Engineer: The target is the head-to-tail stopper from Mclasvirinae: MSYTIEPYQGRGIEFGQTVFAYRNLHRDQWSIVARDGENKGKVVAHATGAVIIDAKFVVREGGRQKVIRTRRKSVHAGVVGTLVDINDPRITHVLPGTQARYNPYQAGTFTLGYTGAPVHTAALVDLAPDGKAYI
The starting minibinder is: QELNYEQAESLFLELKKKFIKKFGAKLYEDEELIDQLRDELSDQLDAKLGASVEDVAFFWDYAYDKYLP

The two are predicted to dock like this:
């Protein structure tokens, strides 16, 4: 299955670009934000799924504490890294994989689904259409 | 350093007021105007509060949910 990445407002997107990706609570999609270049800080695409390499997981503790205190959902976590084409032959099959879970009520980090061990980085993250991250 | 949401919210509300003064209710009906608001907010949060790319995205989701239809 191919992932669909739709450029937002005609903005350019390039594989190899450094991005910040997060699950958009209002679109049921991943939102992709440019971390550099002319569109730095802006949403450049919405995607059903995306593959990010040299990935770092981001959790904002202040946002986490706000969610715990108010019991209201708010986006405060995501993934930074290099956006790549899932069809690149150097990218092996990324599905299925081990889920990197994030539950703000259980931990302040992403954790491995099998062990519960914290995970902060990954060589490759599959941001899947089900809204979950796999490594 | 994490973004101060009270300061960011003040900047957002000032910008929203300016956009409403200029465009009226069309702001809520035109995705390009909402994008312009987000883009200006991104620039101001970076310039005035030193906000990271991630924090701008997180704050926009918060402000959108709270103040935009």
């Amino acid at each position: 299955m191919s992932y669909t990445i739709e450029p937002y407002q005609g903005r350019g997107i390039e594989f190899g670009q450094t991005v910040f990706a997060y699950r958009n609570l209002h679109r049921d999609q991943w939102s992709i934000v440019a971390r550099d270049g002319e569109n730095k800080g802006k949403v450049v695409a919405h995607a059903t799924g995306a593959v990010i390499i040299d990935a770092k997981f981001v959790v904002r503790e202040g946002g986490r504490q706000k969610v715990i205190r108010t019991r209201r959902k708010s986006v405060h976590a995501g993934v930074v890294g290099t956006l790549v084409d899932i069809n690149d032959p150097r990218i092996t099959h990324v599905l299925p994989g081990t889920q990197a879970r994030y539950n703000p009520y259980q931990a302040g980090t992403f954790t491995l689904g099998y062990t519960g061990a914290p995970v902060h980085t990954a060589a490759l993250v599959d941001l899947a259409p089900d809204g979950k991250a796999y490594i | 350093q994490e973004l101060n949401y009270e300061q960011a919210e003040s900047l957002f509300l000032e910008l929203k007021k300016k956009f409403i003064k200029k465009f009226g209710a069309k702001l809520y009906e035109d995705e390009e105007l909402i994008d312009q608001l987000r883009d200006e907010l991104s620039d101001q949060l970076d310039a005035k509060l030193g906000a990271s790319v991630e924090d701008v995205a997180f704050f926009w989701d918060y402000a959108y949910d709270k103040y935009l239809p």

Analyst: All structures and binding outcomes here are computed from modelled complexes, not measured.

Engineer: In the first trial, what happens to binding in the p.Glu54Lys + p.Asp65Ser variant?

Analyst: It likely goes down sharply, so the starting design remains the parent. Binder Glu54 rests against target Phe20 and Val80 and pairs with target Arg35, while binder Asp65 touches target His26. The variant cannot be placed reliably. Lysine may be repelled by Arg35, but the two mutations are not separated here.

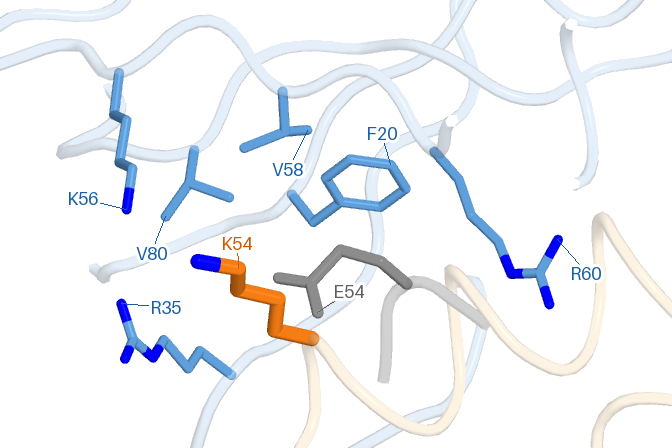
Binder p.Glu54Lys, with the old side chain gray, the new one orange, and target residues including Phe20, Arg35 and Val80 blue. Only one of the repeated predictions is pictured each time, with dashes for its possible hydrogen bonds; the discussion ignores those that don't recur across predictions.

Engineer: Is the p.Glu54Trp variant predicted to be a stronger binder?

Analyst: No, it is predicted to be weaker, and the parent stays. Its position on the target is uncertain. Tryptophan offers hydrophobic surface but cannot form the salt bridge to target Arg35, which suggests the acid matters.

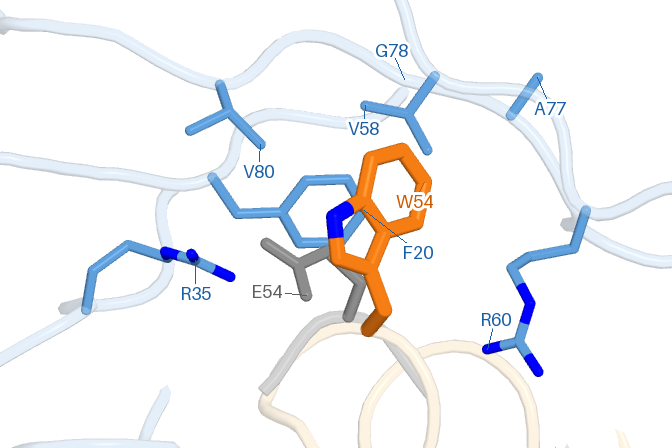
Binder p.Glu54Trp beside target Phe20, Arg35 and Val80.

Engineer: Say whether p.Glu31Asp hurts or helps binding.

Analyst: Neither, by prediction, and it is not kept. Binder Glu31 only grazes target Gln9, and the shorter aspartate makes no lasting contact, so there seems little to lose. Binder Arg38 gains contact with target Val43, without evident benefit.

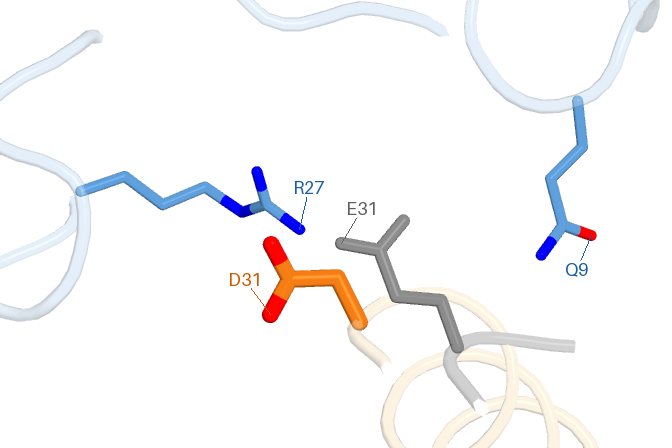
Binder p.Glu31Asp with target Gln9 and Arg27.

Engineer: Characterise the binding outcome of p.Arg38Asn.

Analyst: Impaired binding is predicted, so we keep the parent. Binder Arg38 hydrogen-bonds to the backbone of target Gly41. Asparagine is probably too short to reach that loop, though there is no dependable model of the variant complex to confirm it.

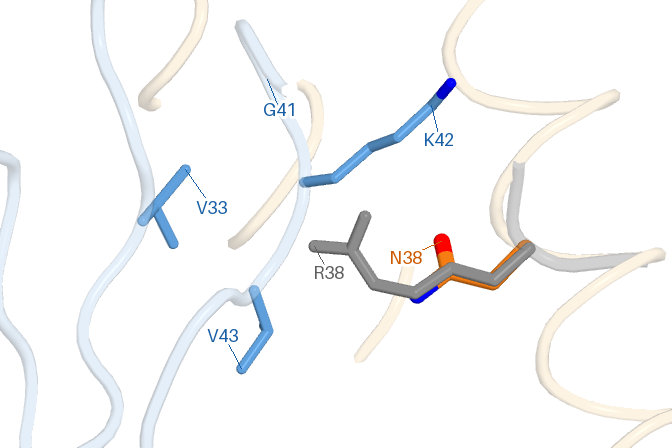
Binder p.Arg38Asn near target Gly41, Lys42 and Val43.

Engineer: If we make p.Asp30Ser, do we lose affinity?

Analyst: No, predicted affinity holds about level, and the parent is unchanged. Neither side chain at this binder loop position engages the target steadily, which fits the lack of effect.

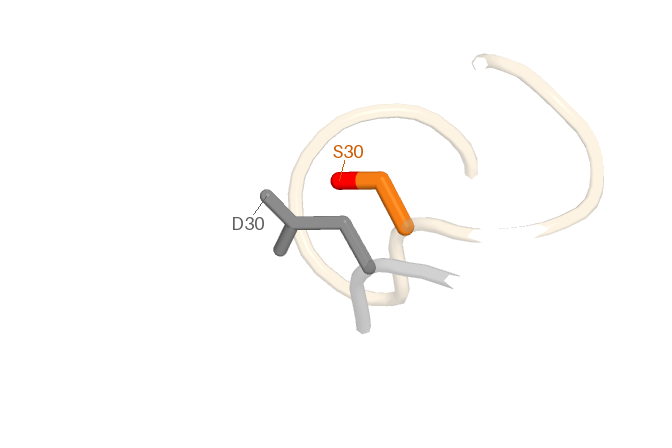
Binder p.Asp30Ser, with no target residue close enough to draw.

Engineer: What happens to binding with p.Phe58Ile?

Analyst: It likely goes down, so phenylalanine stays. On the binder's fourth helix, Phe58 nestles among target Phe20, Val58, Arg60, Val75, His76 and Ala77. The variant has no trustworthy placement. Isoleucine is also hydrophobic, but its smaller, branched shape presumably cannot fill the space of a flat ring.

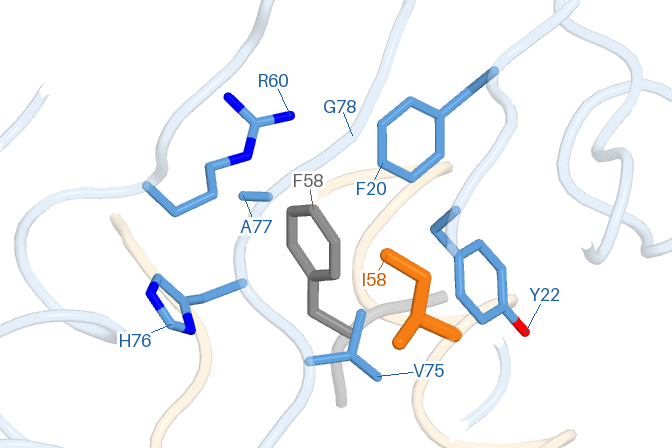
Binder p.Phe58Ile among target Phe20, Arg60, Val75 and Ala77.

Engineer: Is p.Ser10Val + p.Asp46Gln expected to give a stronger binder?

Analyst: Yes, stronger in the prediction, and it becomes the parent. Binder position 10, in the first helix, has no steady target contact before or after. Binder Asp46, in the third helix, has none either, but Gln46 hydrogen-bonds to the backbone of target Lys40. Binder Asp43 also gains a salt bridge to target Lys42, while binder Arg38 and Ser52 lose their hydrogen bonds to target Gly41 and Arg60, respectively. A longer, neutral amide plausibly suits that backbone, but neither mutation can take the credit alone.

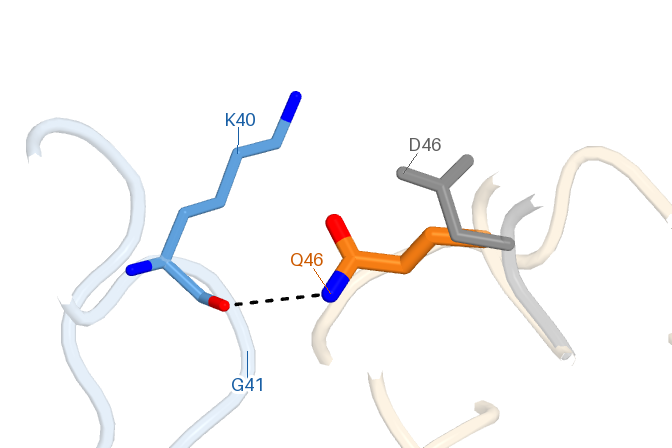
Binder p.Asp46Gln with target Lys40 and Gly41.

Engineer: Does p.Asp39Tyr hurt or help binding?

Analyst: It is predicted to hurt badly and is dropped. Binder Asp39, on the third helix, forms a salt bridge with target Arg11 and lies against target Lys42. How the variant would sit is unclear, but a bulky neutral ring seems a poor substitute for a small acid beside these positive residues.

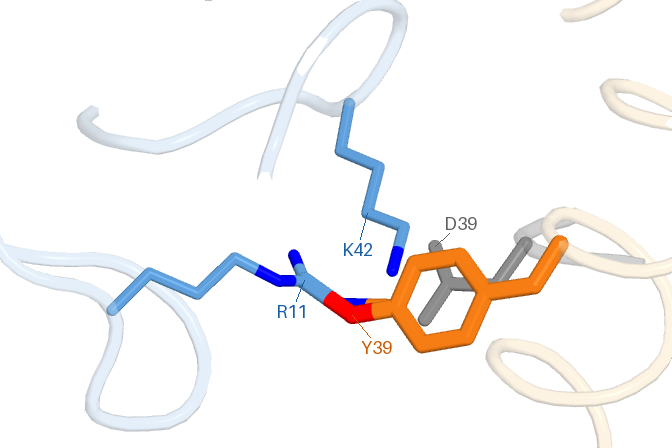
Binder p.Asp39Tyr beside target Arg11 and Lys42.

Engineer: Characterise the binding outcome of p.Asp61Glu.

Analyst: Greatly improved binding is predicted, making this the new parent. Binder Asp61, on the fourth helix, hydrogen-bonds to target His26 and the Val75 backbone. Glu61 hydrogen-bonds to target Tyr22, Asn24 and His26 while resting against Tyr22 and Val75. The extra methylene apparently carries the same charge within reach of more partners. Elsewhere, binder Arg38 bonds to target Tyr22, binder Ser52 regains target Arg60, and binder Tyr62 loses contact with target Lys66.

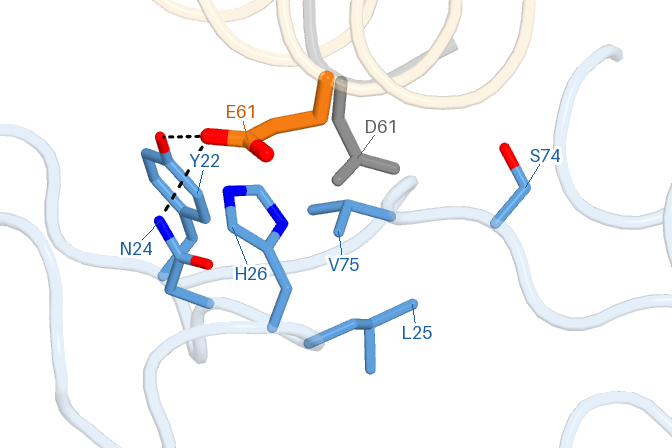
Binder p.Asp61Glu with target Tyr22, Asn24, His26 and Val75.

Engineer: If we make p.Glu32Ala + p.Ala57Arg, do we lose affinity?

Analyst: Yes, predicted affinity falls steeply, and neither mutation is kept. Binder position 32 gives up only a faint touch on target Gln9. Binder Ala57, on the fourth helix, sits against target Phe20 and Tyr22, and arginine extends to target Val33 and the Gly41 backbone as well. However, binder Glu61 loses target Asn24, and binder Arg38 loses target Tyr22 and approaches the like charge of target Arg11. Crowding at 57 may disturb its neighbours, although this trial does not isolate it.

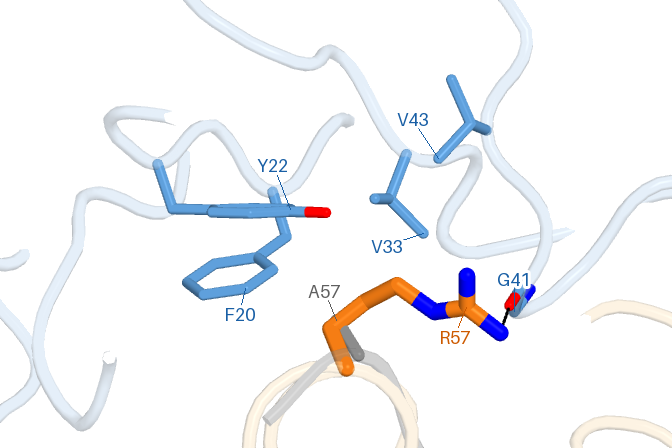
Binder p.Ala57Arg among target Phe20, Tyr22, Val33 and Gly41.

Engineer: What happens to binding in the p.Ala57Lys variant?

Analyst: It likely drops a long way, so the parent stands. No convincing bound arrangement emerges. The space alanine occupies against target Phe20 and Tyr22 is probably too tight and too nonpolar for a long, charged side chain.

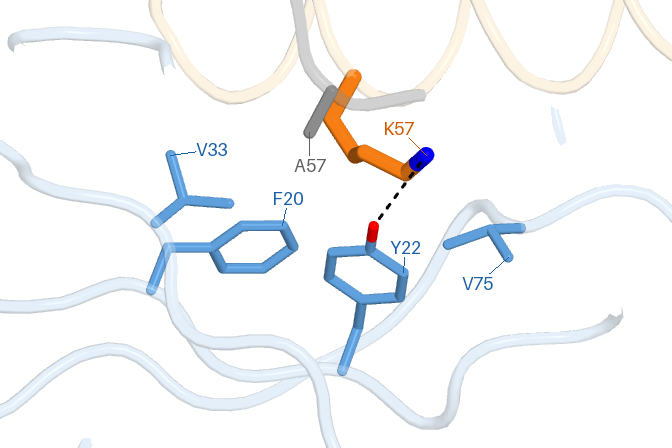
Binder p.Ala57Lys near target Phe20, Tyr22, Val33 and Val75.

Engineer: Is the p.Asp39Glu variant modelled as a stronger binder?

Analyst: No, it is modelled as weaker, and aspartate stays. Binder Glu39 keeps the salt bridge to target Arg11 and adds one to target Lys42, and binder Glu31 picks up target Tyr8 and Arg27. But binder Asp35, Asp43 and Gln46 lose their bonds to target Tyr8, Lys42 and Lys40, respectively. The longer acid seems to gain its contacts at its neighbours' expense.

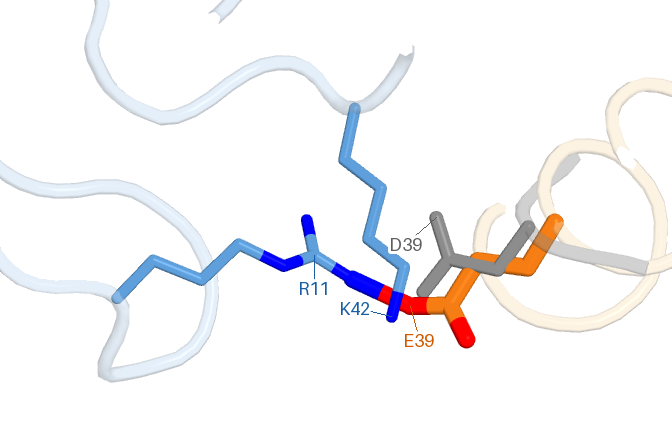
Binder p.Asp39Glu with target Arg11 and Lys42.

Engineer: Say whether p.Glu61Ile hurts or helps binding.

Analyst: It hurts predicted binding severely and is discarded. Isoleucine still touches target Tyr22 and Val75, but cannot make glutamate's hydrogen bonds to target Tyr22, Asn24 and His26. Binder Arg38 also loses target Tyr22 and ends up near target Arg11. Packing alone appears insufficient at position 61.

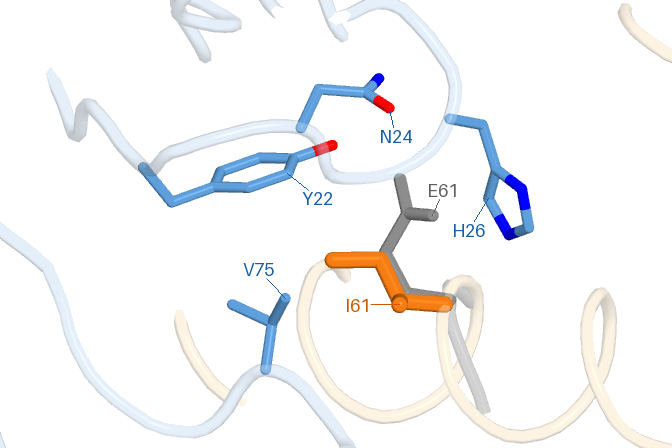
Binder p.Glu61Ile beside target Tyr22, Asn24, His26 and Val75.

Engineer: How would you characterise the outcome of p.Asp35Gly?

Analyst: Improved binding is predicted, and this becomes the parent. Binder Asp35, on the third helix, hydrogen-bonds to target Tyr8 and Gln9, whereas glycine merely brushes them. Binder Glu31 takes over, bonding to Tyr8 and, through its own backbone, to Gln9, while binder Arg38 loses target Tyr22. Glycine usually destabilises helices, but removing the side chain may let this one settle better against the target loop.

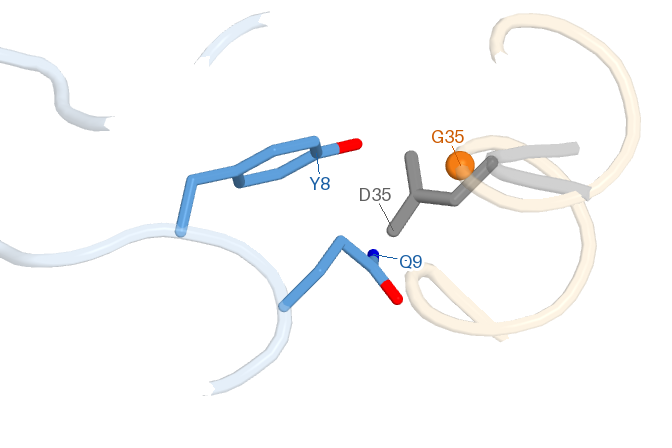
Binder p.Asp35Gly with target Tyr8 and Gln9.

Engineer: If we make p.Ala57Phe, do we lose affinity?

Analyst: Yes, computed affinity falls, so alanine is retained. The ring keeps target Tyr22 and reaches Val33, Gly41, Lys42 and Val43, but loses Phe20. Binder Glu31 lets go of target Tyr8 and Gln9, while binder Arg38 engages Tyr8 and comes close to the positive target Arg11. Even uncharged bulk here seems to disrupt the surrounding interface.

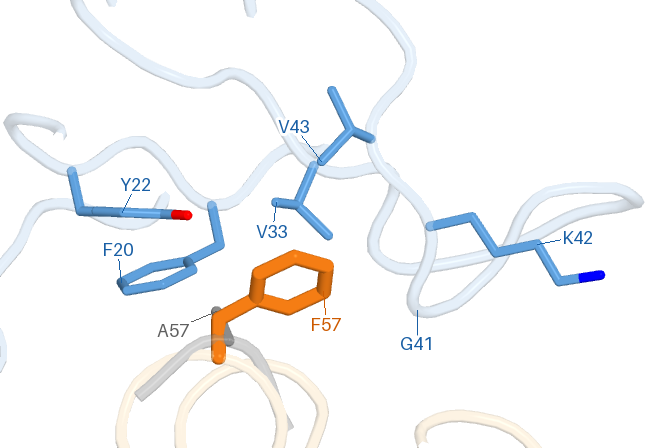
Binder p.Ala57Phe among target Phe20, Tyr22, Val33 and Val43.

Engineer: What happens to binding with p.Asp39Trp + p.Asp65Tyr?

Analyst: It likely goes down, and the parent is kept. Binder Trp39 spreads over target Tyr8, Gln9, Arg11 and Lys42 and bonds to the Val43 backbone, but the salt bridge to Arg11 is gone. Binder Tyr65 loses aspartate's contact with target His26, and binder Arg38 switches from target Gly41 to Tyr22. Either mutation could be responsible.

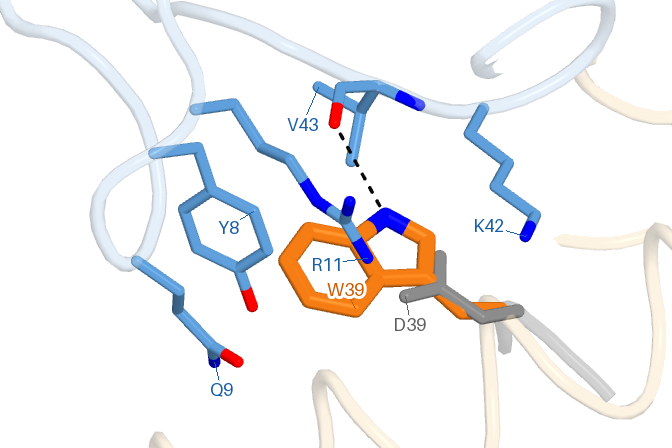
Binder p.Asp39Trp near target Tyr8, Gln9, Arg11, Lys42 and Val43.

Engineer: Which design is best overall?

Analyst: The one carrying p.Ser10Val + p.Asp35Gly + p.Asp46Gln + p.Asp61Glu. It is predicted to bind far better than the start, with a confidently modelled interface.

Its sequence is: QELNYEQAEVLFLELKKKFIKKFGAKLYEDEELIGQLRDELSDQLQAKLGASVEDVAFFWEYAYDKYLP

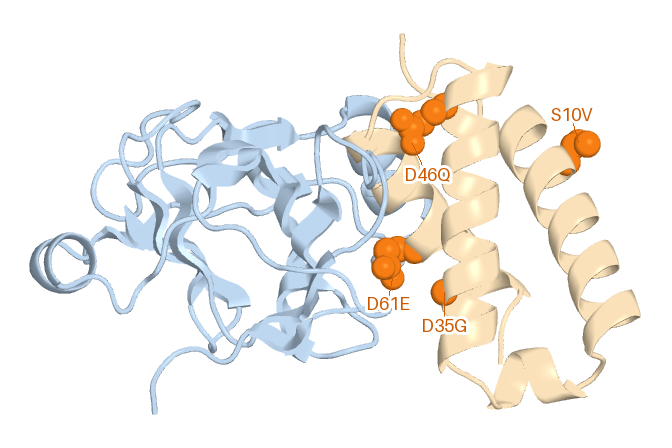
The whole final complex, with the target pale blue, the binder pale orange and side chains that differ from the start as orange spheres.

Engineer: What does this target want from a binder?

Analyst: On the binder's fourth helix, the predictions favor an acid at 54 for target Arg35, a small alanine at 57 against target Phe20 and Tyr22, and an aromatic ring at 58 by target Phe20 and Val75. At 61 they favor glutamate, long enough to reach target Tyr22 and Asn24.

On the third helix, they favor arginine over asparagine at 38, a short acid at 39 for target Arg11, and glycine over aspartate at 35, with binder Glu31 engaging target Tyr8 and Gln9. Glutamine at 46 reaches the target Lys40 backbone, though its benefit is seen only together with valine at 10.

The predictions argue against bulk or positive charge at 57, removing the acids at 39, 54 or 61, and lengthening the acid at 39. They favor matching each side chain's reach to its site, since added contacts can come at the cost of neighbouring ones.